The target is the replicative helicase inhibitor G39P N-terminal domain-containing protein from Halobacillus: MKREEAIEVLETISELYPQKFDITERVANMLIPKLLEMDYRGVMAKLSDFAVRSPFPPTIGEIAVYQPEENHHLEQMKVWEAEAAEVSDEIRQRFMDKLRSLAEEKSDES

Our starting nanobody, numbered sequentially rather than by an antibody scheme, is: QVQLQESGGGLVQAGGSLRLSCAASGQTSSLSSMGWFRQAPGKEREFVALILFRIRTSYYADSVQGRFTISRDNAETTVYLQMNSLKPEDTAVYYCAARALGFSTEPEGFDYWGQGTQVTVSS

Computed backbone of the complex, before any changes:
């Protein structure tokens, strides 16, 4: 994934788990290079699924997704890349809006 | 309600340095990030630098990478922009901005704005 996307993943975790994911600049700089090796769409999907099941933030290993192995259909890979280029920006925006709504609900339930 | 006040703008010669400050007041504990935008005459407001409070990460526009440094005072809700190796094209009104939630480099994504401070870099 891109550096901007890696920053977004970390910020998204901090939004999902307010006051429970407070990391230093040193730790963020250690995590970002690892996220660059991962697939943004896959990580965000895993993070979404994790967030509905756990009140505690994940480790990076728990949301890690790498690009598919080469033994997948090449046409399927090309389709996913095209969809990811257009749909991942849209999905990211919708995910941020949904997370914002969830954060507001948690505040009101106290 | 968050209020932002910029300071430190002025006139400087090319190759010089300048440090901008942005003091935040009000309900500042709700902020996720603060940053700097700039607007030159006849141009759109453009992203300069951002600091994220929860993950303590800085992000820069390509045009200022390596020359500008954003930082935060841990004891205060004050953000600084250290501008080194200034060029005439850095001449603009610099705006402090703050965001309550998420990550964005687009002006539309920011909830609070300062009034701006003029930076002029002479050749």
């Amino acid at each position: 994934m891109k550096r901007e996307e890696a920053i977004e993943v970390l910020e998204t975790i901090s939004e999902l788990y307010p006051q429970k994911f407070d990391i230093t600049e040193r730790v963020a700089n250690m995590l970002i290079p690892k996220l660059l090796e991962m697939d943004y769409r896959g990580v965000m999907a895993k993070l979404s699924d994790f967030a509905v099941r756990s009140p505690f933030p994940p480790t990076i290993g728990e949301i890690a997704v790498y690009q598919p192995e080469e033994n997948h259909h090449l046409e399927q890979m090309k389709v996913w890349e095209a969809e990811a280029a257009e749909v991942s920006d849209e999905i990211r925006q919708r995910f941020m809006d949904k997370l914002r709504s969830l954060a507001e609900e948690k505040s009101d339930e106290s | 309600q968050v209020q932002l006040q910029e300071s430190g703008g002025g006139l400087v010669q090319a190759g010089g340095s300048l440090r901008l400050s942005c003091a935040a007041s009000g309900q500042t504990s709700s902020l996720s990030s603060m940053g700097w935008f700039r607007q030159a005459p006849g141009k759109e407001r453009e992203f300069v630098a951002l600091i994220l409070f929860r993950i303590r990460t800085s992000y820069y526009a390509d045009s200022v990478q390596g020359r500008f440094t954003i930082s935060r005072d841990n004891a205060e809700t004050t953000v600084y922009l250290q501008m080194n190796s200034l060029k005439p094209e850095d001449t603009a009104v610099y705006y402090c901005a703050a965001r309550a939630l998420g990550f964005s480099t687009e002006p539309e994504g920011f909830d609070y704005w300062g009034q701006g401070t003029q930076v002029t870099v002479s050749s």

Every structure and verdict here comes from computation, so "better" and "worse" describe predictions, not measured affinities.

## Leu101Met

We begin with Leu101Met in the binder's CDR3, and it ranks worse than the starting design, our reference. The leucine only grazes the target's Glu15, yet with methionine the complex cannot be placed reliably. So faint a contact does not explain the loss.

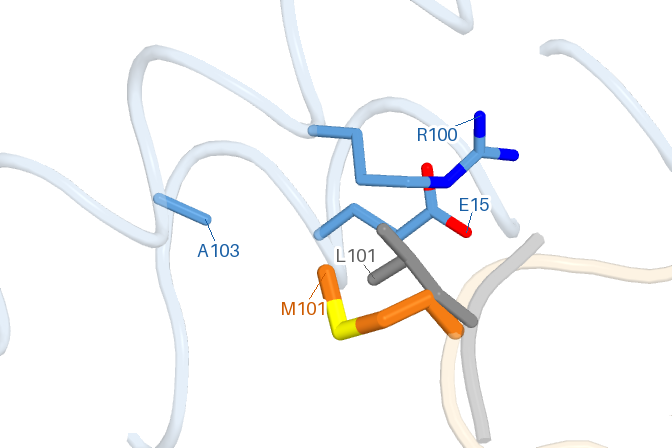
Leu101Met overlaid on the reference pose near target Glu15, with the old side chain gray, the new one orange and target residues blue. These views use one predicted model apiece and draw its polar contacts as dashes; the description keeps to bonds found in a majority of the models.

## Phe103Asn

Next in CDR3 comes Phe103Asn, and predicted affinity is lower. The phenylalanine lies against Ile7, Glu8 and Glu11 on a target helix, while the variant finds no dependable pose. A small polar amide probably cannot replace that broad nonpolar ring.

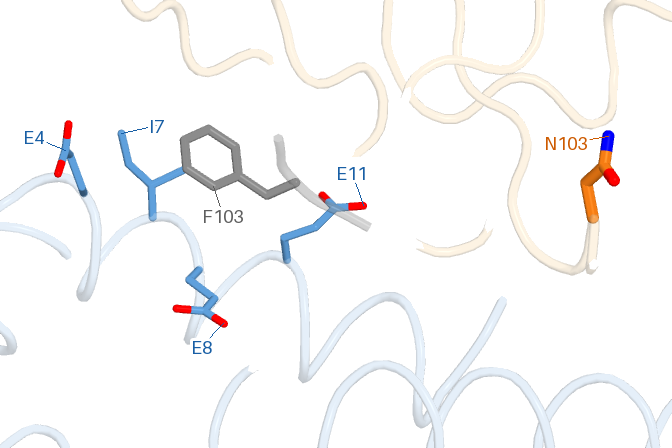
Phe103Asn overlaid on the reference pose, beside target Glu4, Ile7, Glu8 and Glu11.

## Tyr59His

With Tyr59His, in CDR2, computed binding goes up. Tyrosine hydrogen-bonds to target Glu4 and packs against Glu4 and Ile7. Histidine does all that and adds a hydrogen bond to target Arg3, while binder Arg54 gains one to target Ser14. A compact ring that can both donate and accept hydrogen bonds plausibly suits this mix of charges. This variant becomes the reference.

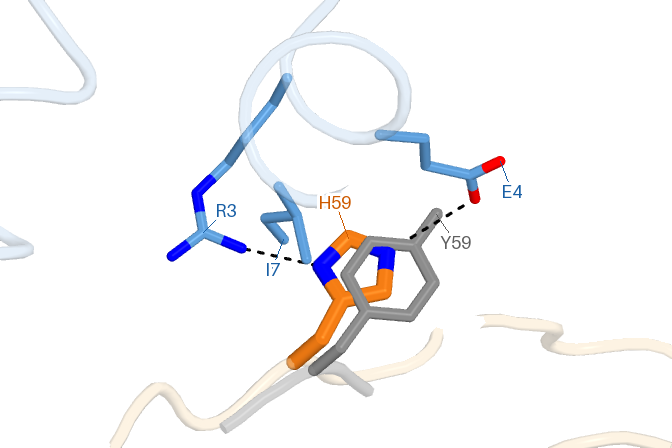
Tyr59His with target Arg3, Glu4 and Ile7.

## Phe103His

The swap Phe103His makes a far poorer predicted binder. In the reference, phenylalanine covers target Glu4, Ile7, Glu8 and Glu11; with histidine, no trustworthy arrangement emerges. Aromaticity alone seems insufficient when the ring is smaller and more polar.

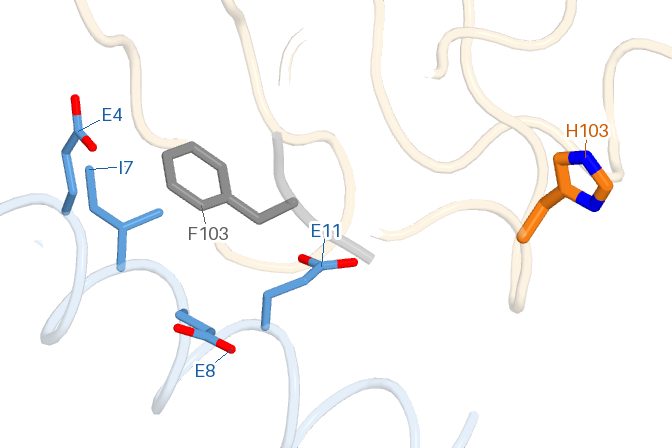
Phe103His overlaid on the reference pose, facing target Glu4, Ile7, Glu8 and Glu11.

## Ser29Phe and Leu101Met

Now we pair Ser29Phe in CDR1 with Leu101Met, and the variant is superior by the score. Binder position 29 makes no lasting target contact before or after, and position 101 goes from packing against target Glu15 to merely brushing it. The contacts offer no explanation. Leu101Met ranked worse alone, but before His59 was present, so we cannot credit either swap. Both enter the reference.

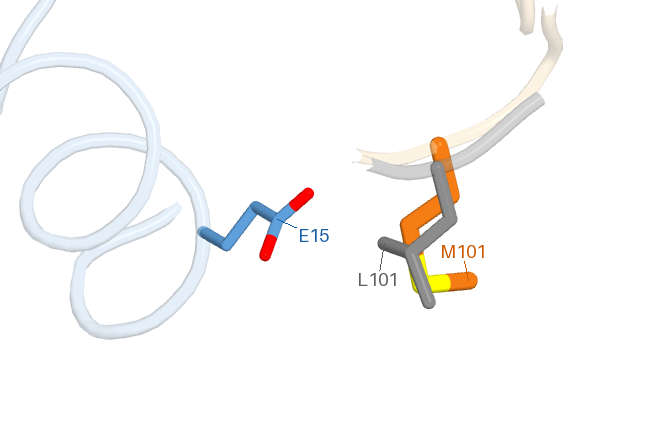
Leu101Met, from the paired swap, next to target Glu15.

## Arg56Ile

Back in CDR2, Arg56Ile ranks worse. The arginine forms a salt bridge with Asp22 in a target loop, hydrogen-bonds to the backbone of Ile23, and rests against Thr24 and Glu25. Isoleucine keeps only the packing on Thr24 and Glu25. Either missing polar contact could matter, and this variant cannot separate them.

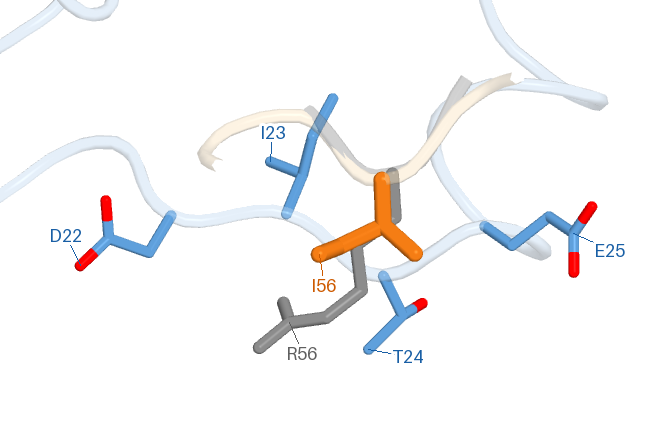
Arg56Ile alongside target Asp22, Ile23, Thr24 and Glu25.

## Phe103Leu

For Phe103Leu, predicted affinity is much lower. The ring's packing on target Glu4, Ile7, Glu8 and Glu11 gives way to an uncertain pose. Leucine is hydrophobic too, so the flat shape and reach of phenylalanine probably matter as well.

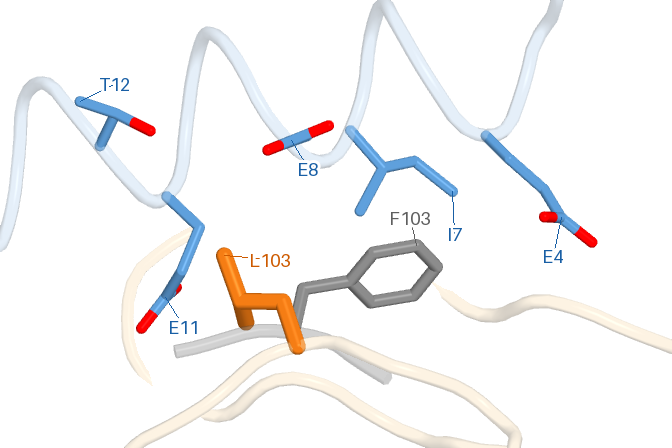
Phe103Leu overlaid on the reference pose, near target Glu4, Ile7, Glu8 and Glu11.

## Ile55Val

When we make Ile55Val in CDR2, computed binding goes down sharply. Isoleucine sits against target Leu10, Glu11 and Ile23, where helix and loop lie side by side. Valine is just one carbon smaller, yet the complex no longer settles convincingly, which suggests a site that needs precise filling.

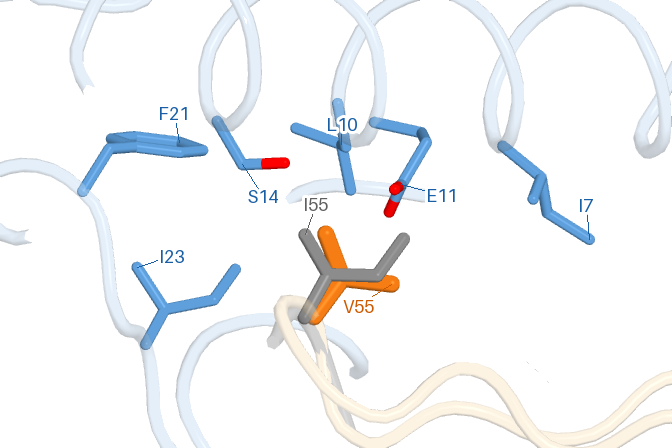
Ile55Val overlaid on the reference pose, among target Leu10, Glu11, Phe21 and Ile23.

## His59Tyr and Met101Leu

Together, His59Tyr and Met101Leu are far inferior by the score. Tyrosine keeps the contacts with target Glu4 and Ile7 but loses the hydrogen bond to Arg3, while either residue at 101 only skims target Glu15. That fits the earlier gain from histidine, though the swaps are not separated here. We also see that Phe29, the only remaining change from the start, cannot sustain the gains alone.

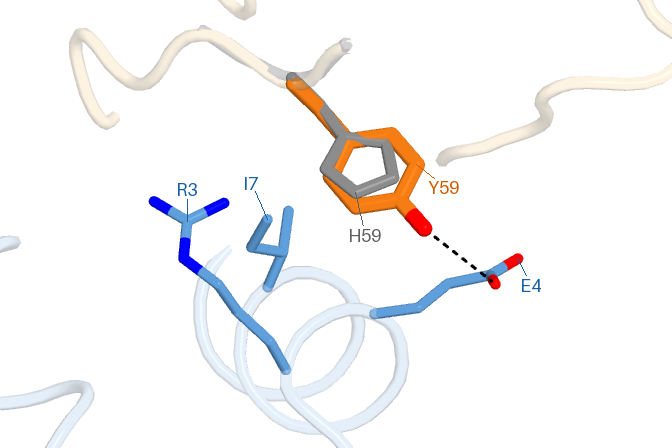
His59Tyr with target Arg3, Glu4 and Ile7, the reference binder overlaid on the variant's pose.

## Arg56Tyr

Arg56Tyr leaves predicted affinity about level. The salt bridge to target Asp22 and the hydrogen bond to Ile23 disappear, and binder Arg54 stops packing on target Ser14. Tyrosine, however, lies against Ile23 as well as Thr24 and Glu25, and that wider packing may compensate. The salt bridge looks dispensable, but we keep the reference.

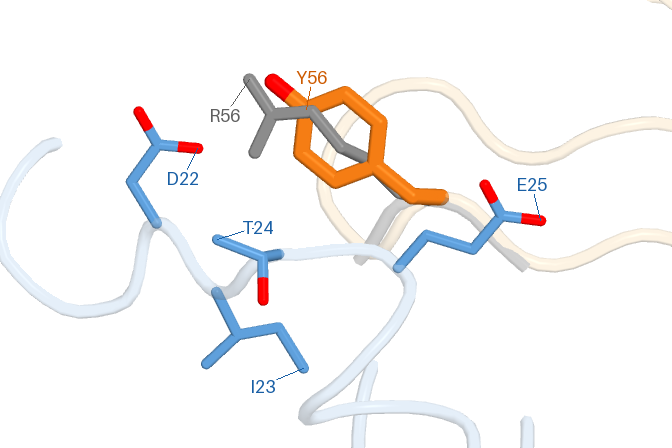
Arg56Tyr against target Asp22, Ile23, Thr24 and Glu25.

## Leu52Gly

The CDR2 swap Leu52Gly gives a poorer predicted binder. Leucine packs on target Glu11, whereas glycine makes no stable contact. Binder Ile55 does reach target Phe21, and binder Arg56 gains backbone-to-backbone hydrogen bonds with Ile23 and Glu25. These apparently fail to offset the missing side chain, or perhaps a floppier CDR2.

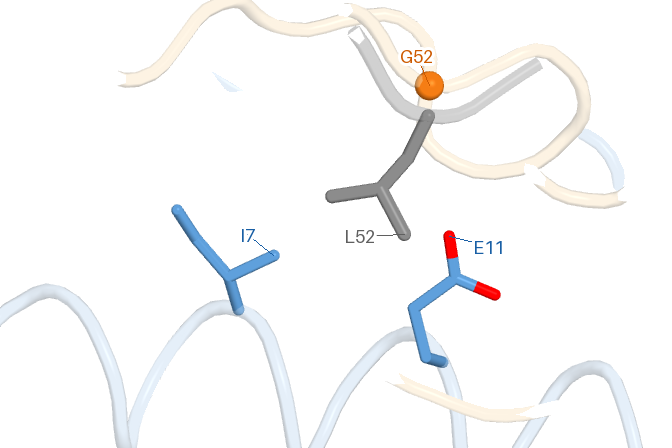
Leu52Gly near target Ile7 and Glu11.

## Thr57Val

Thr57Val, also in CDR2, ranks better. Threonine packs on target Ile7, and valine touches both Ile7 and Ile32. The two side chains have nearly the same shape, with a methyl replacing a hydroxyl, so the likely benefit is a nonpolar match to the target's helical isoleucines. Val57 joins the reference.

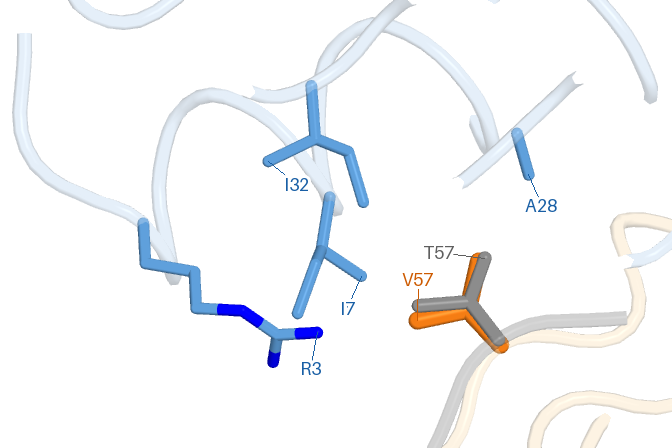
Thr57Val with target Arg3, Ile7, Ala28 and Ile32.

## Leu52Ile and Ile55Val

Combine Leu52Ile with Ile55Val, and predicted affinity is far lower. Binder position 52 trades light contact with target Ile7 and Glu11 for packing on Ile7. Position 55 keeps target Leu10 but lets go of Glu11 and Ile23. Hydrogen bonds also vanish from binder His59 to target Glu4 and from the backbone of binder Gly102 to target Glu15. Valine is the likelier cause, given its earlier showing alone, and Ile52 does not rescue it.

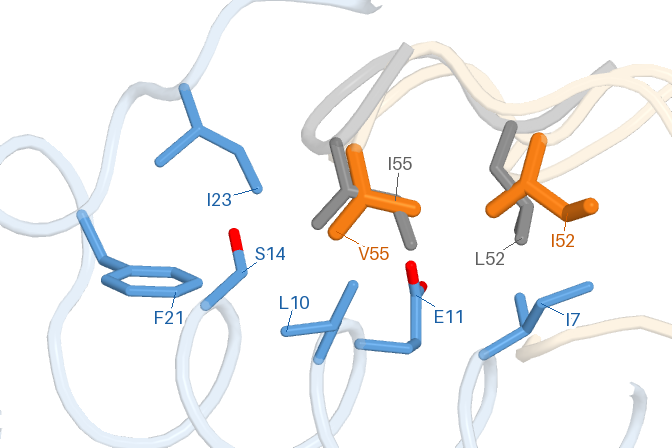
Leu52Ile and Ile55Val among target Ile7, Leu10, Glu11 and Ile23.

## Phe103Tyr

Computed binding goes down steeply with Phe103Tyr. Phenylalanine here packs on target Glu4, Ile7 and Glu8, and tyrosine keeps these and touches Glu11 too, so the contacts do not account for the result. The added hydroxyl may be awkward to accommodate, but that is a guess.

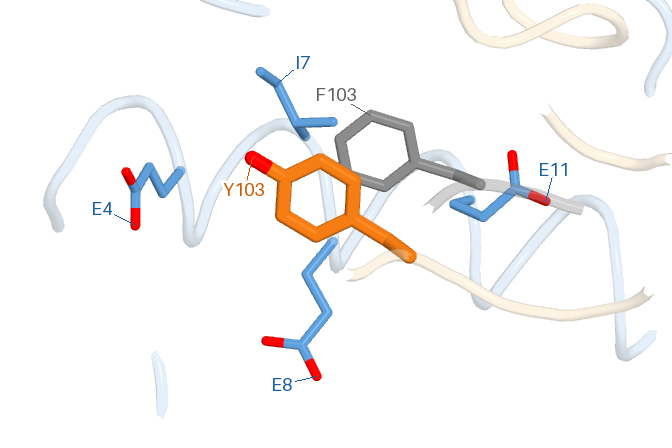
Phe103Tyr against target Glu4, Ile7, Glu8 and Glu11.

## Phe103Arg

At the same position, Phe103Arg ranks far worse. Packing on target Glu4, Ile7 and Glu8 is lost to an unresolved pose. You might expect glutamates to welcome a positive charge, but their side chains also offer nonpolar carbons. Those, along with Ile7, seem to prefer a plain aromatic ring.

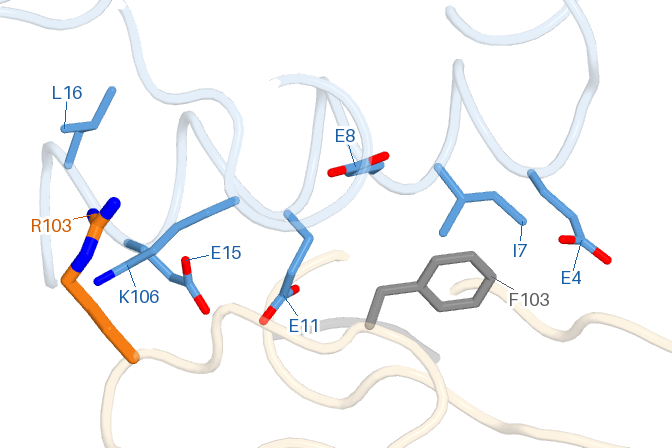
Phe103Arg overlaid on the reference pose, near target Glu4, Ile7, Glu8 and Glu11.

## Ile55Tyr

The Ile55Tyr variant is a much poorer predicted binder. Isoleucine nestles against target Leu10, Glu11 and Ile23, while tyrosine yields no reliable placement. With both a smaller and a larger residue ranking far worse, we infer a snug site with little tolerance for a change of shape.

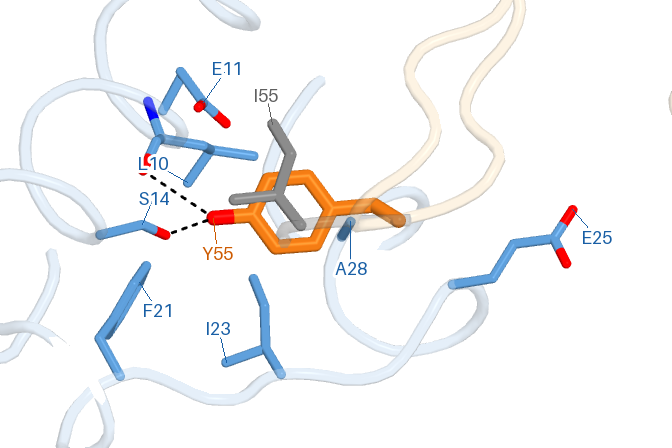
Ile55Tyr near target Leu10, Glu11, Phe21 and Ile23.

## Met101Arg

With Met101Arg, the ranking is essentially unchanged. Arginine, like methionine, just grazes target Glu15 and forms no salt bridge. Binder Ile55 picks up packing on target Phe21, and binder His59 on target Arg3, without a net benefit. Position 101 appears peripheral, and the reference keeps methionine.

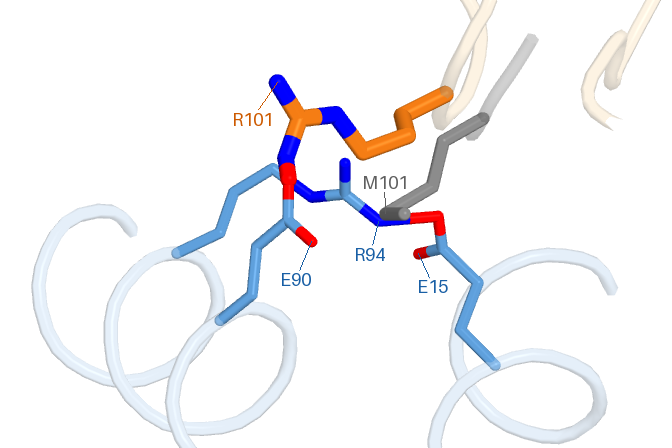
Met101Arg with target Glu15, Glu90 and Arg94.

## Arg56Ser

For Arg56Ser, predicted affinity is higher. Serine gives up the salt bridge to target Asp22 but keeps the hydrogen bond to the Ile23 backbone and the packing on Thr24 and Glu25. Binder Arg54 also gains a backbone-to-backbone hydrogen bond with Ile23. A short polar residue may let CDR2 settle against the target loop. Contact with Ile23 could explain the series: serine bonds to it, tyrosine packs on it, and isoleucine does neither. We carry Ser56 forward.

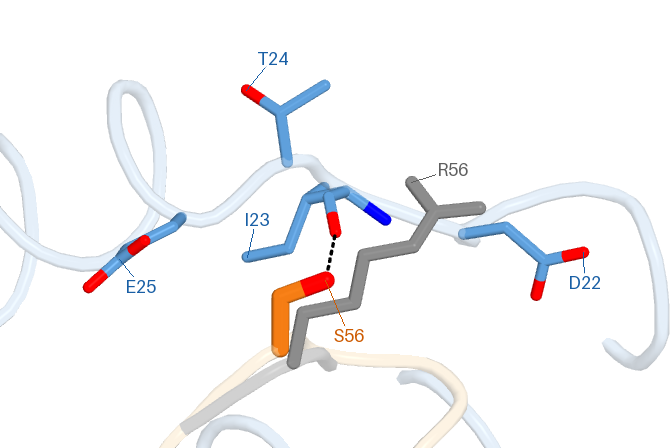
Arg56Ser beside target Asp22, Ile23, Thr24 and Glu25.

## What this target wants

The best design carries Ser29Phe, Arg56Ser, Thr57Val, Tyr59His and Leu101Met. It ranks far better than the start, with a confidently predicted interface, and its sequence is: QVQLQESGGGLVQAGGSLRLSCAASGQTFSLSSMGWFRQAPGKEREFVALILFRISVSHYADSVQGRFTISRDNAETTVYLQMNSLKPEDTAVYYCAARAMGFSTEPEGFDYWGQGTQVTVSS

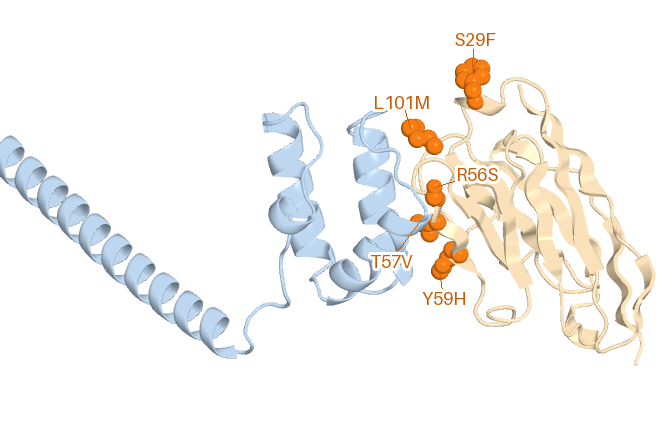
The whole final complex, with the target pale blue, the binder pale orange and the side chains that differ from the start as orange spheres.

The predictions favor closely fitted nonpolar side chains on this acidic face. Binder position 103 needs phenylalanine, lying across target Glu4, Ile7, Glu8 and Glu11. Position 55 needs isoleucine, among target Leu10, Glu11, Phe21 and Ile23. Valine at 57 covers target Ile7 and Ile32, and leucine at 52 rests on target Glu11.

Around that packing, they favor compact hydrogen-bonding residues: histidine at 59 for target Arg3 and Glu4, and serine at 56 for the backbone of target Ile23. The binder's own backbone contributes too, linking Arg54 to target Ile23, Ser58 to Arg3, and Gly102 to Glu15. Binder Phe29 and Met101 are retained, though their roles remain unexplained.

The predictions argue against replacing Phe103 or Ile55, even conservatively, against stripping position 52 to glycine, and against isoleucine at 56. Nor do they reward positive charge simply because the target is acidic: arginine is no gain at 101, a large loss at 103, and outranked by serine at 56.